# Exploring mutations in a nanobody against a YdhG-like protein

The target was a YdhG-like domain-containing protein: MPKATAHLDQSGAPAMIDQRIAELSGWRGETLAHIRKLILSADAAIVEEFKWNQPVWSLQGIICTGEAYKAAIKTTFPKGASLEDPAGLFNSSLEGNVRRAIDFREGEGFDETAFIGLIRAAIALNAAGKTK

The starting nanobody, numbered sequentially along its chain, was: EVQLVESGGGLVQAGGSLRLSCAASGFTISPFNMDWYRQAPGKQRVVVASIYDNGETEYSNSVKGRFTISRDNAKNTVYLQMNSLKPEDTAVYYCAALVFDDDGDVTDYWGQGTQVTVSS

Structure prediction before any mutation:
Amino acid sequence: MPKATAHLDQSGAPAMIDQRIAELSGWRGETLAHIRKLILSADAAIVEEFKWNQPVWSLQGIICTGEAYKAAIKTTFPKGASLEDPAGLFNSSLEGNVRRAIDFREGEGFDETAFIGLIRAAIALNAAGKTK
Amino acid sequence: EVQLVESGGGLVQAGGSLRLSCAASGFTISPFNMDWYRQAPGKQRVVVASIYDNGETEYSNSVKGRFTISRDNAKNTVYLQMNSLKPEDTAVYYCAALVFDDDGDVTDYWGQGTQVTVSS
């Protein structure tokens, strides 16, 4: 039986993220661009994808997503409950068994170093799953 | 087993309307964003509409004002109302979901697609 699914071509994903940022006027576009820069700074091997109509960052599995809600830019970490979060960055999806998220809202600052630390911890978690 | 099943496609004259349905089974759609994609002959699959878990919607520029995505979480179903159809809308239409499971795995699910053909 032939496979019905086709893999999405991800070679254009950085350009699609550029386009999404440009389409988001004002603070949402600026926030998504800033978060993207921080994520990519965490590891040169991070791959950008555009899936489910949103930015996705991956390295040996999904690290997080970048959703643009009207009131927030949200990064969802699929395994966020397994990450230590000493700075208390997770503020959304707290009821989930395994996922956690950060809602970034207009005019709110955040600990950028801690955020990069979360990204790196998620990468390490993905890598540990592959070796075990 | 997770399944997404599209229905409601067919042949329609330009200017006409169709309503697509995407029935989900094996998971509850309410906490997840749901998308409609389409793939025209010889082209890549592209998103046409999204509906977020909180009901917010987004549309590609090519369908804004003509298509409406909606969800009925009680029926575990997503809809795409397509009005003022054009020959350029001819494509296979796919429903898709990103699902976070209890093991921390992230899986994208796709339906088999439903053909929409718009004749001039």

All structures and outcomes described here were computed, and none was checked by experiment.

## Asp53 to Gly

Given Asp53 to Gly, the binder was predicted to bind far worse than the starting baseline. This CDR2 aspartate had hydrogen-bonded to target Tyr69, and the candidate could not be placed reliably without it. Glycine removes the side chain and loosens the backbone, and either effect may have hurt. Asp53 stayed.

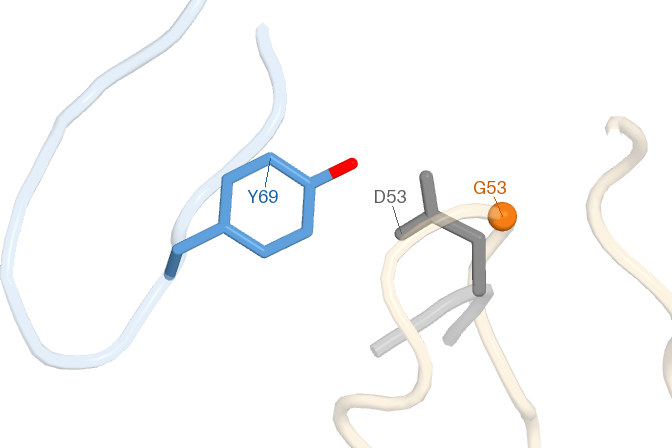
Asp53 to Gly beside target Tyr69, with the old residue in gray, the new in orange and the target in blue. Each close-up shows one of several predicted models, with close polar atoms joined by dashes; some don't hold up in repeat predictions, and the text doesn't count them.

## Asp108 to Ser

Asp108 to Ser reduced predicted target engagement. Both residues at this CDR3 position rested against target Trp52, but hydrogen bonds vanished elsewhere: from binder Tyr37 to the backbone of target Trp52 and Asn53, and from binder Ser50 to target Asn53. The cost therefore seemed indirect, and the mutation was dropped.

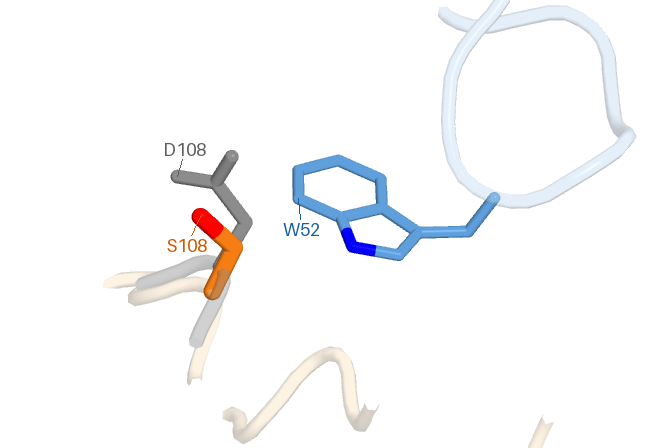
Asp108 to Ser beside target Trp52.

## Asp102 to Phe, Asp105 to Glu and Asp108 to Asn

Carrying Asp102 to Phe, Asp105 to Glu and Asp108 to Asn, the binder was expected to bind far less readily. In the baseline's CDR3, Asp102 had hydrogen-bonded to target Asn97, Asp105 had grazed target Lys79, and Asp108 had leaned on target Trp52. The candidate had no dependable binding mode and was discarded, with no way to assign blame to one mutation.

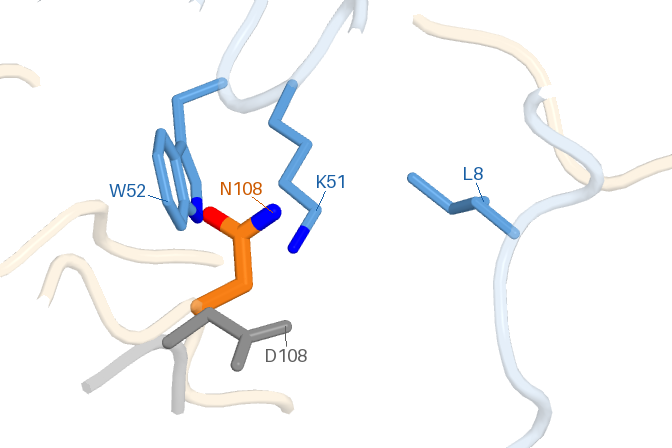
Asp108 to Asn, laid onto the baseline pose, with target Leu8, Lys51 and Trp52.

## Glu56 to Ser

The Glu56 to Ser form gripped the target far less tightly in the model. In CDR2, Glu56 had lain against target Tyr69 and Lys70 and hydrogen-bonded to the lysine's backbone. Serine yielded no convincing complex, suggesting that an acidic side chain suited this spot beside a positive charge. Glu56 was retained.

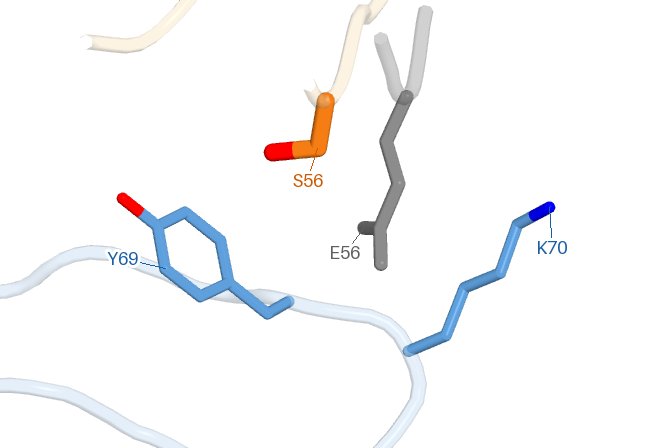
Glu56 to Ser beside target Tyr69 and Lys70.

## Phe32 to Tyr

Following Phe32 to Tyr, predicted binding was about the same as the baseline's. Either ring in CDR1 only brushed target Arg99, so the added hydroxyl apparently had little to offer. Binder Tyr37 lost its hydrogen bond to the backbone of target Asn53 without evident cost. The baseline stood.

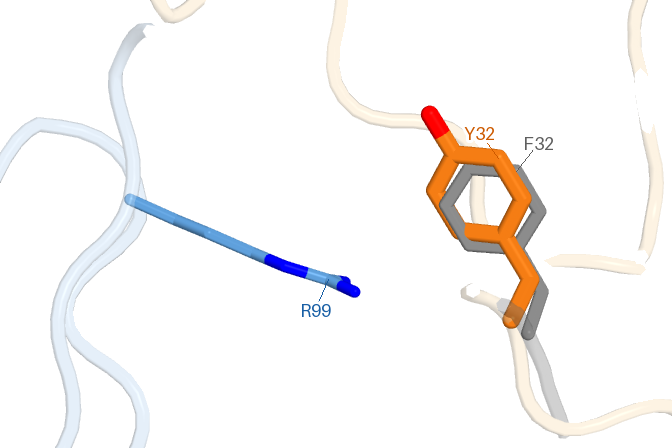
Phe32 to Tyr near target Arg99.

## Glu56 to Tyr, Leu98 to Met and Phe100 to Glu

Given Glu56 to Tyr, Leu98 to Met and Phe100 to Glu, the binder was predicted to bind far worse. Besides removing the acid near target Lys70, this altered two CDR3 contacts: Leu98 against target Trp52, and Phe100 against target Thr76, Pro78 and Arg99. No reliable pose emerged. Replacing a packed ring with a charge may have been costly, but that mutation was never isolated. None was kept.

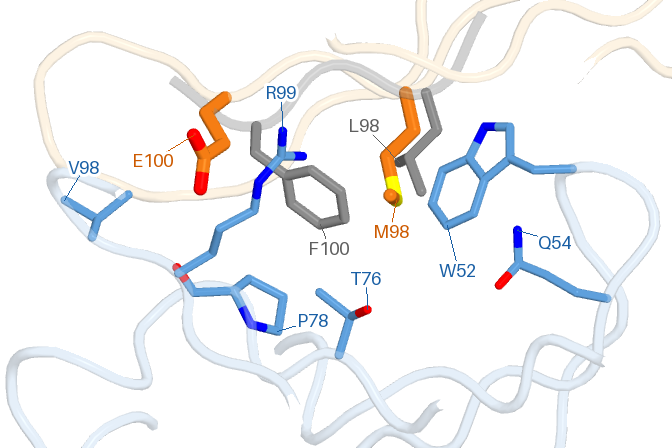
Phe100 to Glu and Leu98 to Met, with target residues including Trp52, Thr76, Pro78 and Arg99.

## Tyr52 to Arg

Tyr52 to Arg improved predicted target engagement. The CDR2 tyrosine had rested on target Tyr69. Arginine kept that contact, packed against target Glu67, formed a salt bridge with it, and hydrogen-bonded to the backbone of target Ala68.

Binder Asp102 also gained packing against target Asn97, while some contacts with target Trp52 and Asn53 disappeared. Reaching more of the target's Glu67 to Tyr69 stretch probably outweighed those losses. This candidate became the baseline.

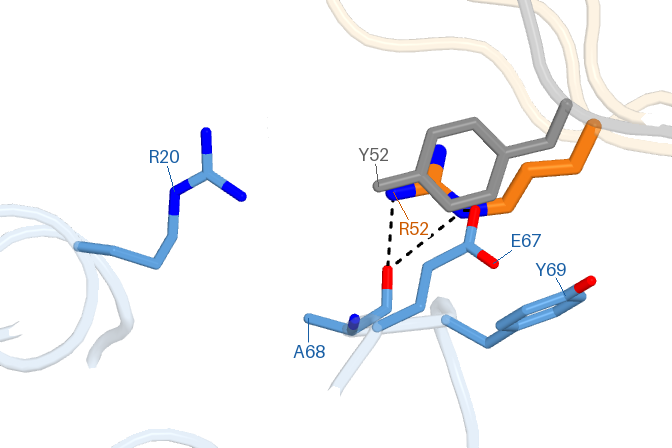
Tyr52 to Arg with target Arg20, Glu67, Ala68 and Tyr69.

## Phe32 to Leu, Asn33 to Asp and Asp101 to Pro

With Phe32 to Leu, Asn33 to Asp and Asp101 to Pro, the binder was expected to bind less readily. Leu32 settled against target Arg99, while Pro101, like the aspartate, hardly reached target Val98. Asn33 in CDR1 had hydrogen-bonded to target Glu67. Asp33 instead put a negative charge near that acid, although it gained a hydrogen bond to target Tyr69 and a salt bridge to target Lys74.

The pose shifted, and binder Arg52 lost its salt bridge to target Glu67. Repulsion was a plausible but unproven cause, and the candidate was dropped.

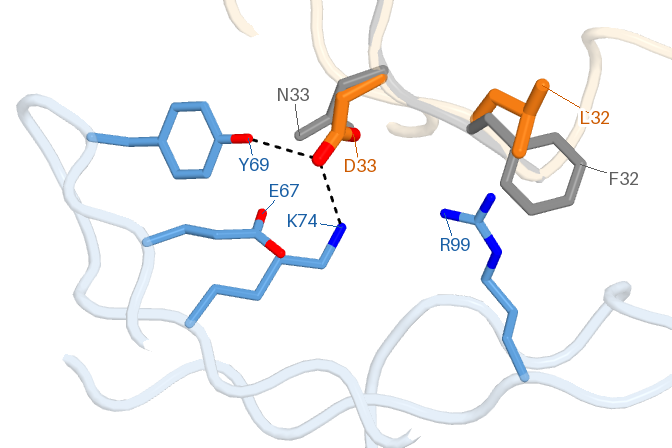
Asn33 to Asp and Phe32 to Leu, with the old binder laid onto the new pose, beside target Glu67, Tyr69, Lys74 and Arg99.

## Gly104 to Asp

The Gly104 to Asp form had a weaker predicted grip. This CDR3 glycine had skimmed target Pro78, Lys79 and Val98. Aspartate packed against that lysine, and binder Asp108 gained a hydrogen bond to target Trp52. These added contacts did not explain the decline. Glycine stayed.

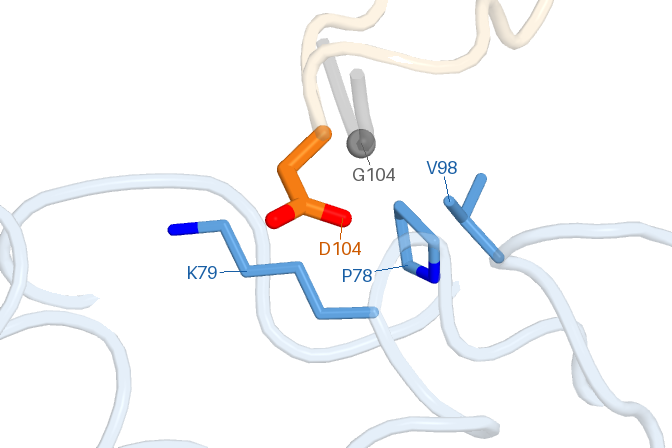
Gly104 to Asp near target Pro78, Lys79 and Val98.

## Glu58 to Trp

Following Glu58 to Trp, the target was predicted to be bound about as well as before. This CDR2 position exchanged a salt bridge with target Arg20 for packing against target Arg20 and Asn53. Elsewhere, binder Pro31 lost a backbone hydrogen bond to target Arg99, and binder Asp102 lost its packing against target Asn97. Gains and losses seemingly balanced, and the baseline was unchanged.

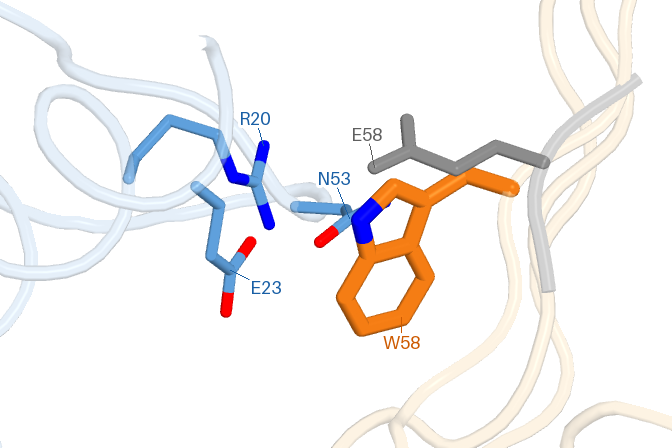
Glu58 to Trp with target Arg20, Glu23 and Asn53.

## Asp101 to Thr

Given Asp101 to Thr, the binder was predicted to bind better. Both residues made only glancing contact with target Val98 from CDR3. The pose moved, ending the packing of binder Val47 against target Asn53 and of binder Arg52 against target Glu67. The contacts offered no clear reason for the gain. Thr101 joined Arg52 in the baseline.

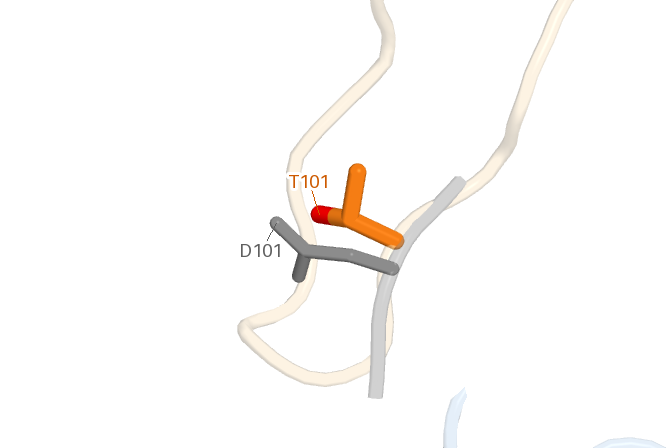
Asp101 to Thr, with no target residue close enough to draw.

## Arg52 to Phe, Glu56 to Asp and Glu58 to Trp

Together, Arg52 to Phe, Glu56 to Asp and Glu58 to Trp improved computed target engagement. Phe52 gave up arginine's salt bridge and hydrogen bond but lay across target Glu67, Ala68 and Tyr69. Asp56 left target Tyr69 while keeping its charge, packing and backbone hydrogen bond at target Lys70. Glu58 had no stable partner by then, whereas Trp58 rested on target Arg20 and Asn53.

The pose shifted, restoring packing from binder Val47 to target Asn53 and adding a hydrogen bond to it from binder Ser50. Broader aromatic packing may have helped, but the credit belonged to the combination. All three mutations entered the baseline.

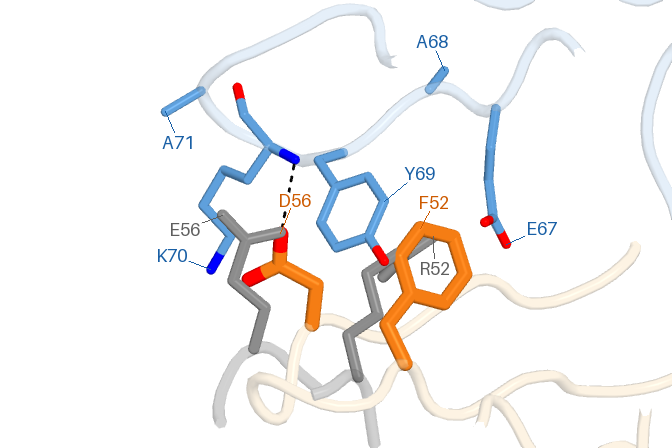
Arg52 to Phe and Glu56 to Asp along target Glu67 through Ala71.

## Phe52 to Asn, Asp56 to Gln and Gly104 to Tyr

Carrying Phe52 to Asn, Asp56 to Gln and Gly104 to Tyr, the binder was expected to bind far less readily. It gave up the ring covering target Glu67 through Tyr69 and the acid beside target Lys70, and added bulk near target Pro78 and Lys79. Any of these might explain why no trustworthy complex emerged. The baseline stood.

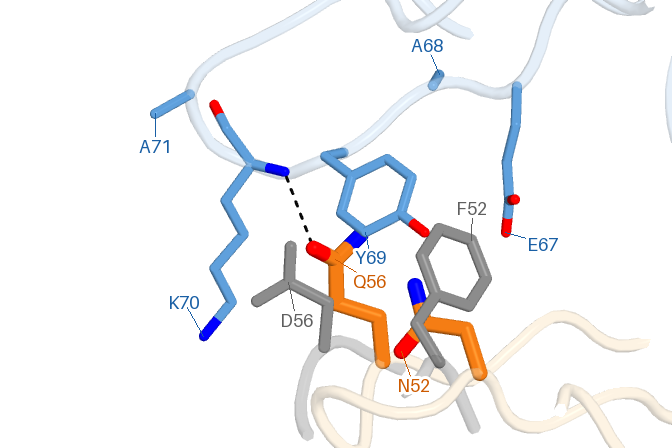
Asp56 to Gln and Phe52 to Asn along target Glu67 through Ala71.

## Leu98 to Lys

The Leu98 to Lys form gripped about as tightly as the baseline in the model. Lysine preserved the packing against target Trp52 and added a hydrogen bond to target Gln54 and a salt bridge to target Glu67. However, binder Asn33 and Phe52 lost their contacts with that glutamate, so the new interactions probably just replaced old ones. Leu98 remained.

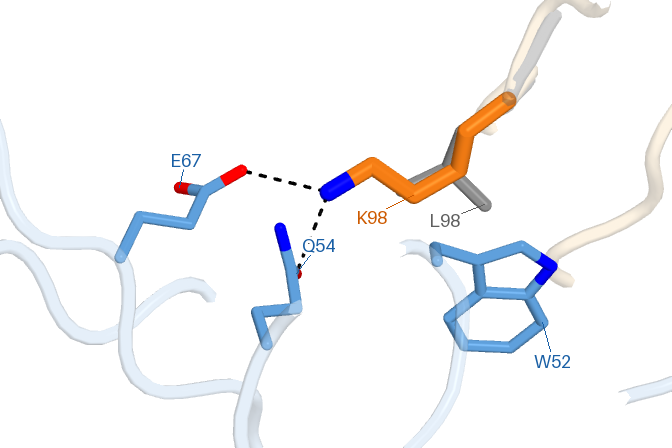
Leu98 to Lys with target Trp52, Gln54 and Glu67.

## Phe32 to Tyr, Phe52 to Lys and Leu98 to Asn

Following Phe32 to Tyr, Phe52 to Lys and Leu98 to Asn, predicted binding was worse. Tyr32 made no lasting contact, and Asn98 still lay against target Trp52. Lys52 formed a salt bridge with target Glu67 and packed against target Tyr69, but missed target Ala68. Binder Trp58 gained a hydrogen bond to target Glu23, while binder Asp102 lost packing against target Asn97. Reduced coverage from position 52 may have contributed, and the candidate was set aside.

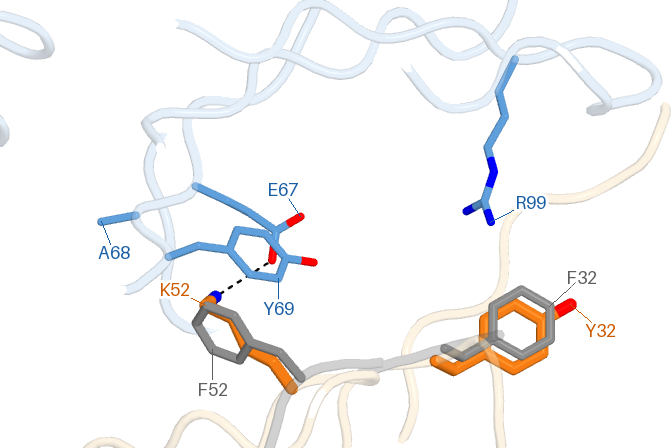
Phe52 to Lys and Phe32 to Tyr with target Glu67, Ala68, Tyr69 and Arg99.

## The resulting design and what the predictions favored

The best design carried Tyr52 to Phe, Glu56 to Asp, Glu58 to Trp and Asp101 to Thr. It was predicted to bind far better than the start, with a confidently modelled interface.

Its sequence was: EVQLVESGGGLVQAGGSLRLSCAASGFTISPFNMDWYRQAPGKQRVVVASIFDNGDTWYSNSVKGRFTISRDNAKNTVYLQMNSLKPEDTAVYYCAALVFTDDGDVTDYWGQGTQVTVSS

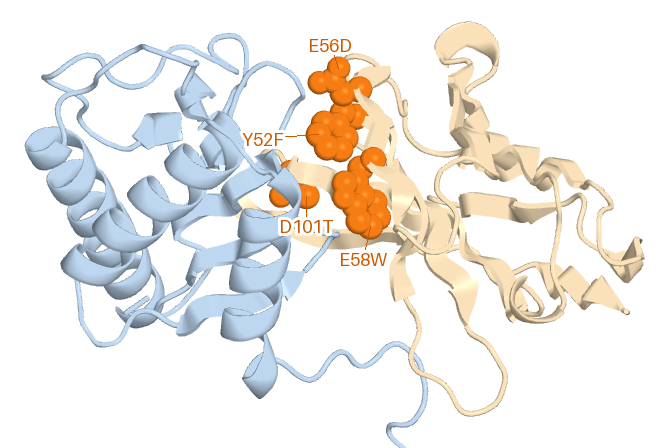
The final complex, with the target in pale blue, the binder in pale orange and the mutated side chains as orange spheres.

In CDR2, the predictions favored a side chain at 52 that spanned target Glu67 through Tyr69, as Arg and Phe did, without requiring a positive charge. They also favored Asp53 bonding to target Tyr69 and an acid at 56 beside target Lys70. Binder Trp58 covered target Arg20 and Asn53, although it was neutral when tried alone.

In CDR3, the favored design packed Leu98, Val106 and Asp108 around target Trp52, set Phe100 against target Thr76, Pro78 and Arg99, and bonded Asp102 to target Asn97. Position 98 also tolerated lysine, and threonine was preferred to aspartate at 101.

The predictions argued against Gly at binder position 53, Ser at 56 or 108, and Asp at 104. Less certainly, since the evidence came from combined mutations, they also discouraged replacing the ring at 100 with an acid, or placing an acid at 33 next to target Glu67.